# A nanobody against a polymerase beta nucleotidyltransferase domain

The target is a polymerase beta nucleotidyltransferase domain-containing protein from the Parcubacteria group.

Target sequence: MTNPKYLDEIRRVVEKFDPARSNRYFLFGSAARKATFRDIDLGVMGNSQSRKKLSDLRDYFYDSRIPYKVDVVDFDEADSDFREHVIHDESLIWIR

Starting nanobody, numbered sequentially along the chain: QVQLVESGGGSVQAGGSLRLSCAASGNTSDIVFMGWFRQGPGKEREGVASIDVDFDSAYYTDSVKGRFTISQDNAKNTIYLQMNSLKPEDTAMYFCAGLALVEFYGGFYRVKRYWGRGTQVTVSS

Backbone model:
Amino acid sequence: MTNPKYLDEIRRVVEKFDPARSNRYFLFGSAARKATFRDIDLGVMGNSQSRKKLSDLRDYFYDSRIPYKVDVVDFDEADSDFREHVIHDESLIWIR
Amino acid sequence: QVQLVESGGGSVQAGGSLRLSCAASGNTSDIVFMGWFRQGPGKEREGVASIDVDFDSAYYTDSVKGRFTISQDNAKNTIYLQMNSLKPEDTAMYFCAGLALVEFYGGFYRVKRYWGRGTQVTVSS
Repeated sequence: MTNPKYLDEIRRVVEKFDPARSNRYFLFGSAARKATFRDIDLGVMGNSQSRKKLSDLRDYFYDSRIPYKVDVVDFDEADSDFREHVIHDESLIWIR
Repeated sequence: QVQLVESGGGSVQAGGSLRLSCAASGNTSDIVFMGWFRQGPGKEREGVASIDVDFDSAYYTDSVKGRFTISQDNAKNTIYLQMNSLKPEDTAMYFCAGLALVEFYGGFYRVKRYWGRGTQVTVSS
């Protein structure tokens, strides 16, 4: 499990980016399974904003206290089979 | 506890249509996604279509896109799969699934998935 301090920071960044919760956010991959890995995968789904909008989210994570790279993946533009596979993975962690 | 009950399966000729229904009952308030999976002979179970029940957003695999339509009736806690232009390769047991969120840390949720018992769809050439 990711350190609770980093979970709080992830939530803070998502809230700053999208206080209205107009999108869905979730952790997947190694971060969802208690990471021994260095990268955090964050999925965004629901209302695909312009690429410039998600670049702001990436910048917020870059400026955060999280010492790992946070890869922001736009699931509305992702391959359909990949998206269906990931969103049905039981290890997924949703952020509300 | 959530129970999912599928109906509407059957046998049709290629090119035909079927409509599947899945009614959810029990503690359904935490369900955020519902959808359809299928398992053909000798194959792994695969996702077919899903719907975000709050946003009413539908998602499809490439093999059914344009032929299948998922929809919902929120008042009845029921989803539907309209299956048009059916092909023999669509032959499978179709399962309804529901995805519920369970909080484990403030604002973070694990998923719990519920499955129906399945309904058979057979498409003959």

Every structure and outcome here comes from a prediction model, and no binding has been measured.

## CDR2 and CDR3 at the target's R24 and first helix

The first variant makes two edits in the binder's CDR2, D54Q and Y59D. D54 forms a salt bridge with target R24, and Y59 rests against target M45 and R83. The prediction puts the variant level with the starting design, which remains the current lead. Q54 holds R24 by a hydrogen bond, while D59 forms a salt bridge with R83 but sits near the like charge of target E84. Gains and losses may roughly cancel.

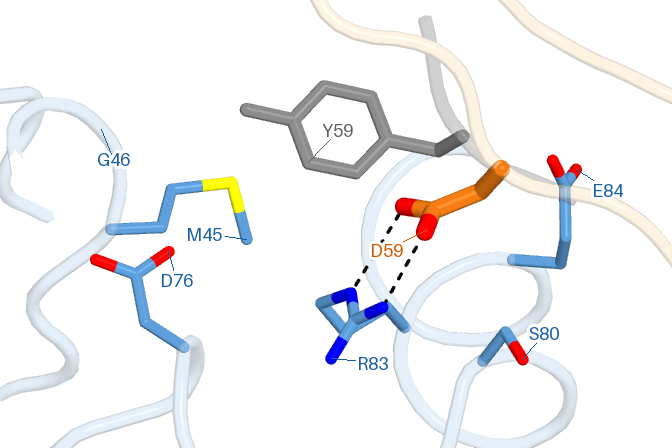
Y59D near target M45, S80, R83 and E84, with the old side chain in gray, the new one in orange and target residues in blue. In every panel, a dashed line is a polar contact in that particular model; a bond that most other predictions lack is treated as absent in the text.

The next variant pairs D52Y in CDR2 with Y105V in CDR3. D52 also makes a salt bridge with target R24. Y105 lies on target P4, L7 and D8, in the first helix, and hydrogen-bonds to D8. This design comes out far behind in the prediction. The model cannot place it reliably, so there are no new contacts to read. Giving up a charge pair and an aromatic contact together may be too much, but the effects cannot be separated.

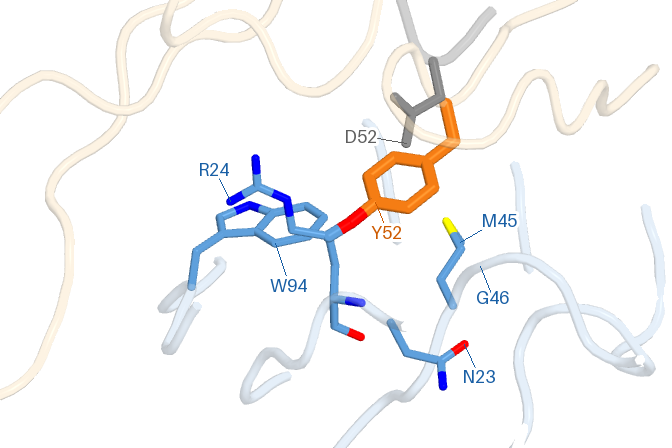
D52Y with target N23, R24, M45 and W94.

G107I and F108L alter neighbors in CDR3. G107 makes a backbone-to-backbone hydrogen bond with target R96, and F108 nestles among target L7, I10, R11, I93 and I95. The pair falls behind the current lead. I107 keeps the backbone bond and leans on R11, but L108 no longer reaches I10 or R11, and binder Y105 loses its hydrogen bond to target D8. The loop may sit less well against the helix.

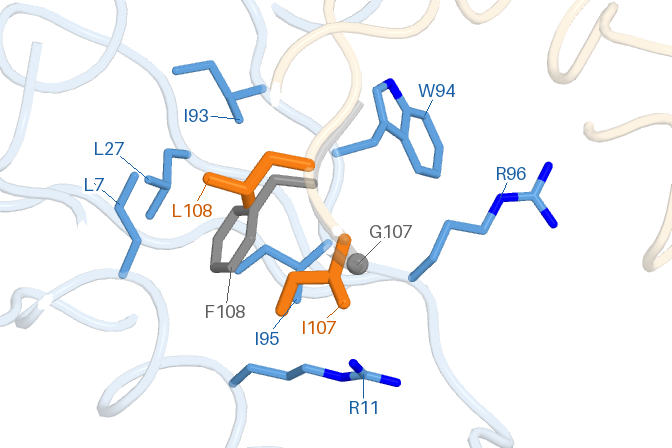
G107I and F108L with target L7, R11, I93, I95 and R96.

F108L is then made alone, replacing the ring in that largely hydrophobic patch. The prediction is essentially unchanged, and the edit is not kept. L108 touches only target L7 and I93, so a smaller nonpolar side chain appears sufficient. The previous setback therefore probably stems from G107I or from the combination. A branched, nonpolar residue may be a poor substitute for a flexible glycine beside the charged target R11.

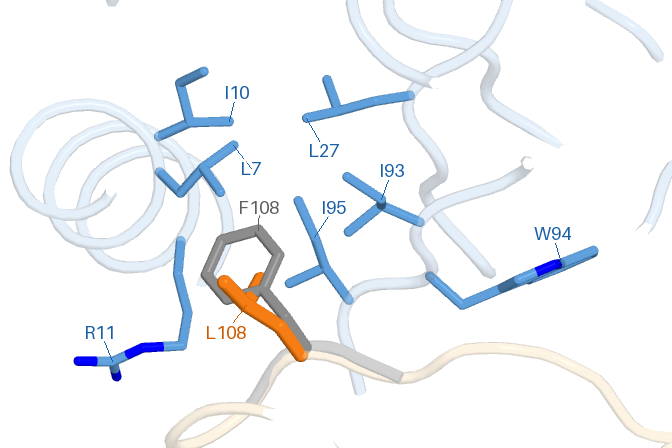
F108L with target L7, I10, R11, I93 and I95.

## The loops around the target's C-terminal stretch

Another variant combines F55L in CDR2 with R113W in CDR3. F55 covers target S22, N23 and R24, while R113 lies against target H88 and hydrogen-bonds to its backbone. The design comes out neither ahead nor behind, and the current lead stands. L55 retains N23 and R24. W113 gives up the hydrogen bond but spreads over H88 and target E90, plausibly an even exchange.

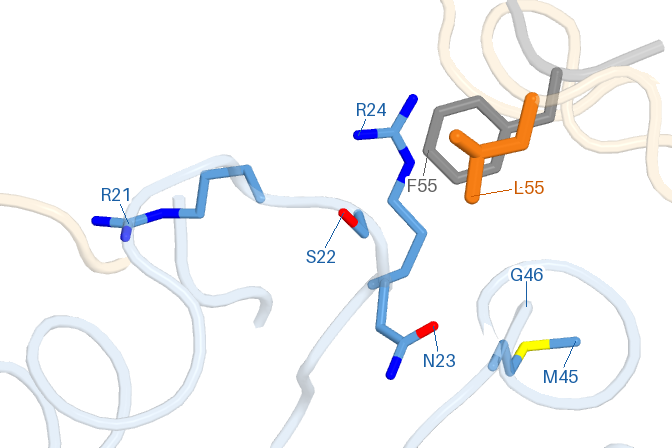
F55L with target S22, N23 and R24.

V32I in CDR1 is tried with G107D in CDR3. V32 only grazes target R24, and G107 offers just its backbone bond to target R96. This variant comes out ahead in the prediction and becomes the current lead, carrying both edits forward.

The longer I32 reaches target W94. D107 preserves the backbone bond and adds a salt bridge with target R11, and binder D62 is no longer close to the like charges of target D79 and D81. An acid suits R11 chemically in a way that isoleucine does not, and extra nonpolar surface suits W94. Either edit could be responsible, since neither is tested alone.

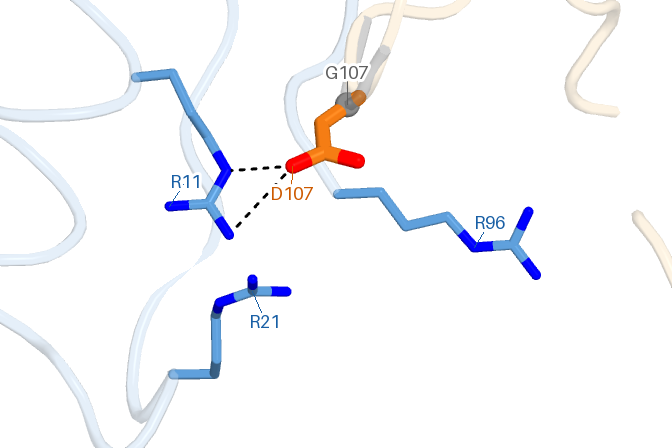
G107D with target R11, R21 and R96.

Next come F33G in CDR1 and R110Y in CDR3. F33 presses against target M45, I87 and W94, whereas R110 lies near target K34, another positive charge. In the prediction the variant drops far behind, with no dependable binding geometry. Removing the F33 ring could leave a hollow over a hydrophobic surface, outweighing any relief of repulsion. The tyrosine at 110 might equally be a poor fit.

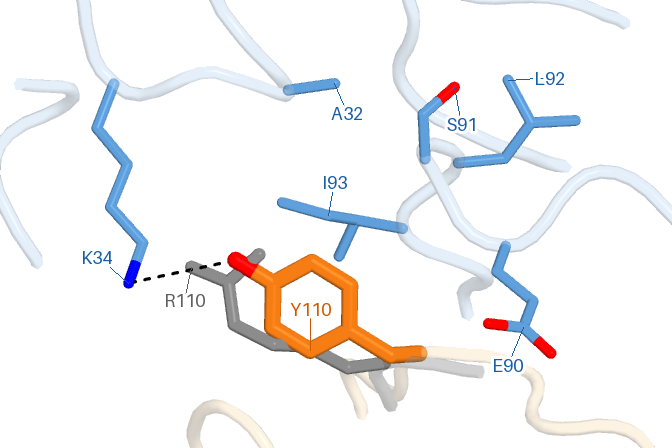
R110Y with target A32, K34, S91 and I93.

D56G removes a CDR2 side chain that has no lasting contact with the target. The result is a tie with the current lead, which keeps D56. The glycine makes no steady contact either, suggesting that this side chain contributes little to recognition.

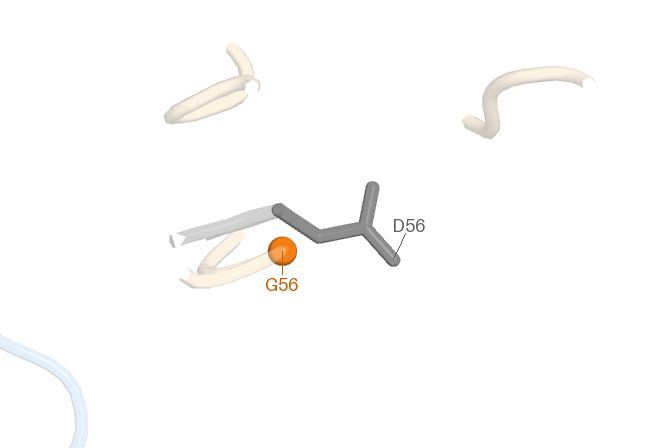
D56G, with no target residue near enough to be drawn.

## The tip of CDR3

F104Y and Y105V change adjacent aromatic residues of the binder. F104 rests on target I93, and Y105 spans target P4, L7 and D8, with its hydrogen bond to D8. Together the edits come out behind. Y104 still lies on I93, but V105 merely brushes L7, and binder F108 loses touch with target I10. Valine seems too short to cover the helix, although F104Y may share in the cost.

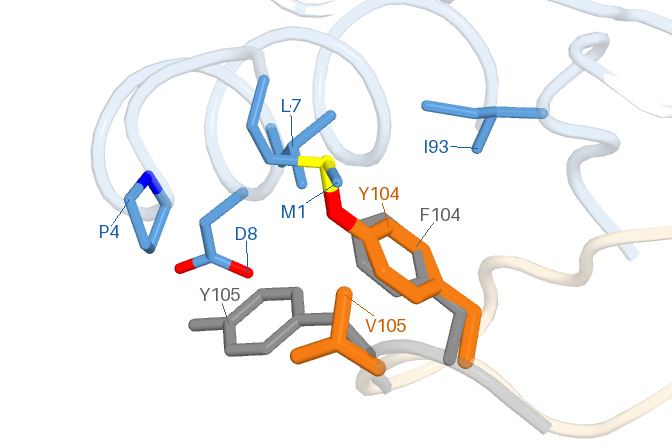
F104Y and Y105V with target P4, L7, D8 and I93.

Y105E puts an acid in place of the same tyrosine, with no other edit. It too finishes behind the current lead in the prediction. E105 makes only glancing contact with target P4 and L7, the hydrogen bond to D8 is gone, and binder F108 again leaves target I10. This variant isolates the position. Like valine, glutamate lacks a broad ring and a hydroxyl to donate to D8, which is the likely shared problem. Its negative charge may be a further drawback near that aspartate.

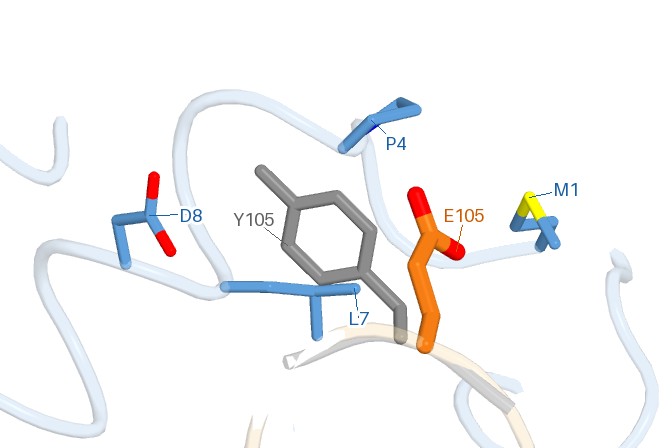
Y105E with target P4, L7 and D8.

## The flanks of CDR3

V111G strips away a binder side chain that lies against target E90 and W94. The prediction places this variant ahead, and it becomes the current lead, with G111 joining I32 and D107.

G111 itself only skims target E90, L92 and W94. Its neighbor R110, however, now hydrogen-bonds to the backbone of target A32 and S91, and binder I32 gains contact with target R24. Less bulk or greater backbone freedom may let the loop settle into a better position. The S91 and R24 contacts also appear in the two preceding variants, so they do not guarantee a gain. Still, a side chain that touches the target is not necessarily helping.

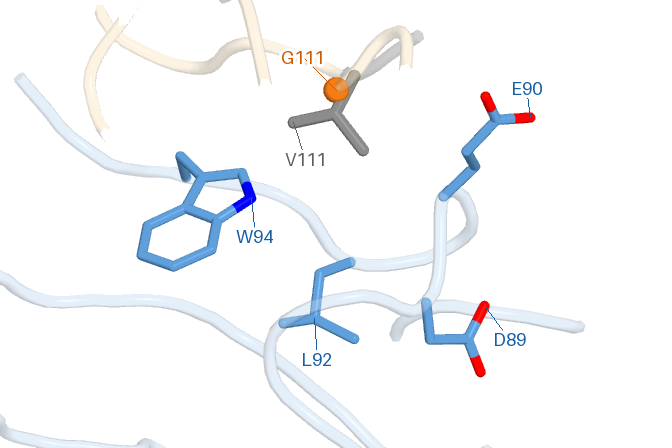
V111G with target E90, L92 and W94.

A100V enlarges a CDR3 residue that makes no steady contact with the target. It leaves the prediction about where it was and is not adopted at this step. V100 finds no consistent partner either, so the added bulk appears to be simply tolerated.

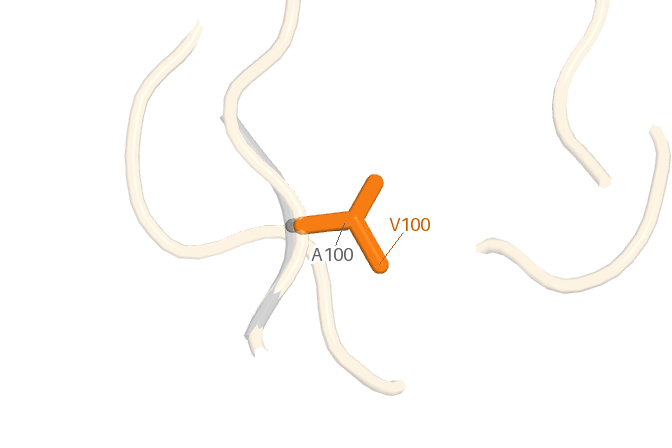
A100V, with no target residue within drawing range.

## The patches around target R24 and H88

D52W is combined with Y105V. Binder D52 lies against target R24 and forms a salt bridge with it, while Y105 covers target P4, L7 and D8. The variant comes out far behind in the prediction.

W52 lies on target R24, M45 and W94, the very residues that binder F33 now loses, and F33 meets target H88 instead. V105 again hardly reaches L7. The tryptophan thus seems to displace an existing aromatic contact while sacrificing the salt bridge. Y105V had a milder cost when paired with F104Y on an earlier lead, which suggests that a bulky ring at 52 adds a penalty of its own.

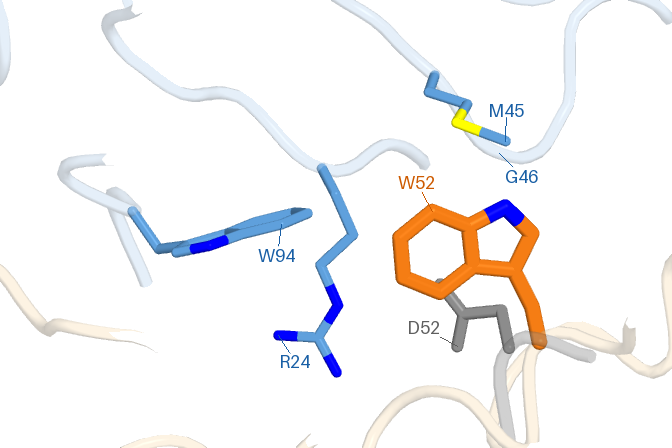
D52W with target R24, M45 and W94.

F55L and D56G are now made together in CDR2. F55 lies across target S22, N23 and R24, and D56 has no regular partner. The prediction barely distinguishes the variant from the current lead, which is retained. L55 touches only N23 and G56 remains unengaged, so this edge of the interface appears forgiving.

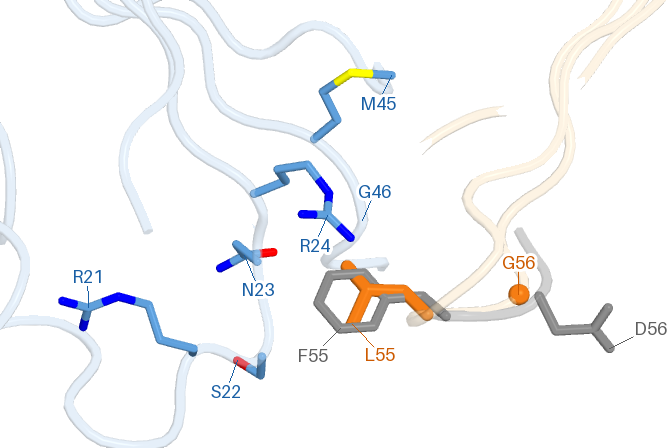
F55L and D56G with target S22, N23 and R24.

D30N in CDR1 accompanies R113W in CDR3. D30 forms a salt bridge with target R96. R113 rests on target H88 and E90, hydrogen-bonding to the H88 backbone and, through its own backbone, to E90. The variant draws level and is set aside. N30 keeps a hydrogen bond to R96, and W113 keeps the packing and the bond to E90, though binder S50 loses its bonds to target E84 and H88. The replacements may preserve enough of the original contacts to break even.

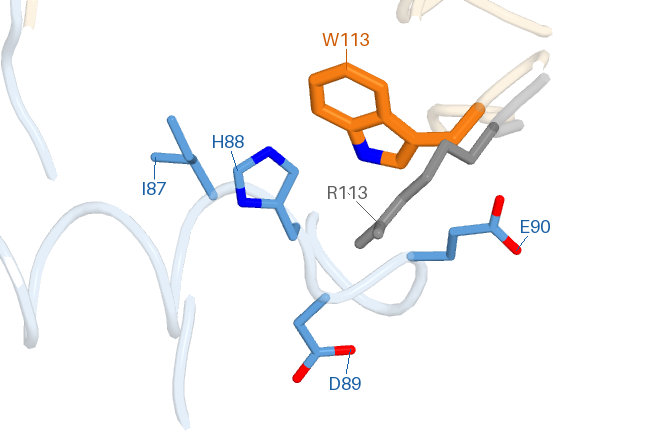
R113W with target I87, H88 and E90.

F55L on its own replaces the binder ring that covers target S22, N23 and R24. It comes out even in the prediction, leaving the current lead unchanged. L55 holds S22 and N23 but loses R24. As in both paired variants, an aromatic ring seems unnecessary here.

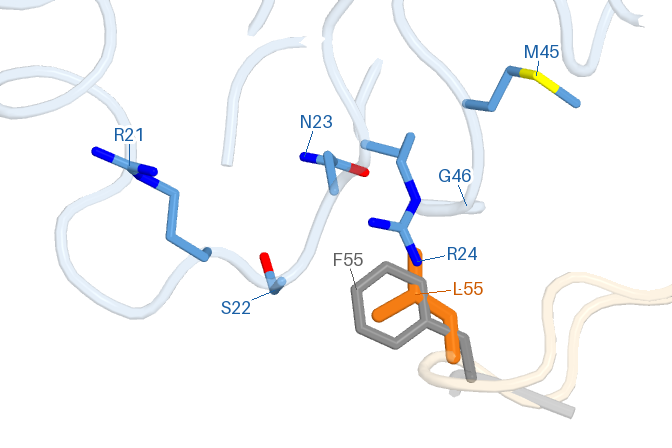
F55L with target S22, N23, R24 and M45.

A100V and R113W are brought together in CDR3. A100 has no steady target contact, and R113 lies on target H88 and E90, with hydrogen bonds to both. This combination comes out ahead in the prediction and takes over as the current lead.

V100 still has no stable partner. W113 lies against H88, keeps its backbone bond to E90 and donates a hydrogen bond to the backbone of target I87. A100V was neutral alone, as was R113W in two other pairings, so neither can take sole credit. The valine may help shape the loop for the tryptophan, but the contacts do not establish this.

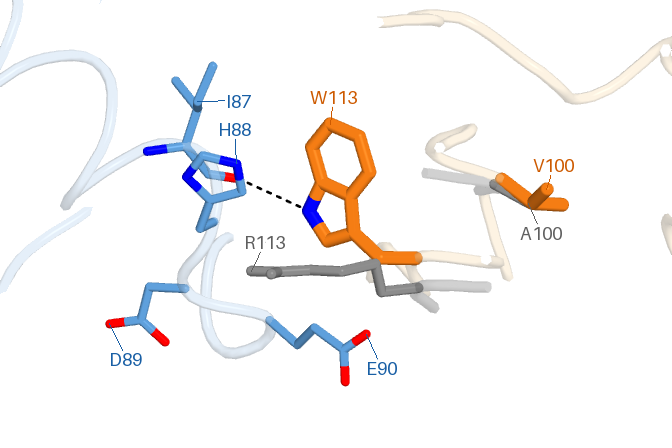
A100V and R113W with target I87, H88 and E90.

## The whole interface

That last variant is the best overall. With V32I, A100V, G107D, V111G and R113W, it comes out far ahead of the starting nanobody, and its interface is predicted with confidence.

Final sequence: QVQLVESGGGSVQAGGSLRLSCAASGNTSDIIFMGWFRQGPGKEREGVASIDVDFDSAYYTDSVKGRFTISQDNAKNTIYLQMNSLKPEDTAMYFCAGLVLVEFYGDFYRGKWYWGRGTQVTVSS

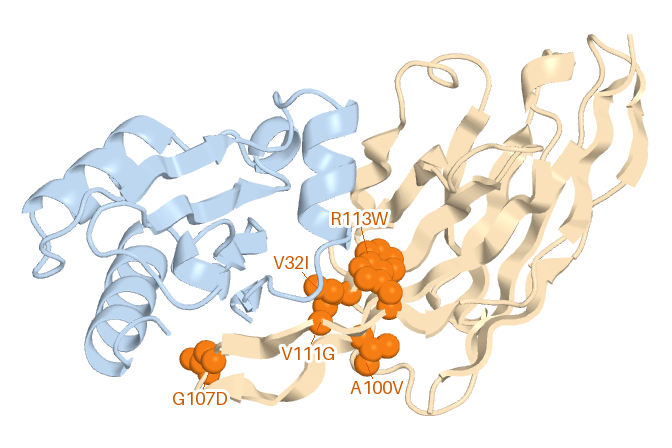
The final complex, with the target in pale blue, the binder in pale orange and the side chains that differ from the start as orange spheres.

## What this target wants from a binder

The predictions favor a CDR3 that runs along the target's C-terminal stretch, with the backbones of binder 107 and 109 bonded to target R96 and W94. The clearest side-chain preference is for tyrosine at binder 105, covering target P4 and L7 and bonding to D8. Position 108 suits a hydrophobic residue, either phenylalanine or leucine, and position 111 does better with glycine than with valine.

The favored design meets the target's arginines with acids: binder D107 at R11, D52 and D54 at R24, and D30 at R96. Neutral amides at 30 and 54 are tolerated in paired variants. Binder I32 and F33 cover target W94, and W113 lies on target H88. The modelled gains come from I32 together with D107, from G111, and from W113 together with V100. Binder positions 55 and 56 accept smaller residues with little effect.

The predictions argue against valine or glutamate at binder 105. They also caution against a large aromatic residue at 52, isoleucine at 107, and glycine at 33 combined with tyrosine at 110, although each of these warnings rests on edits made in pairs.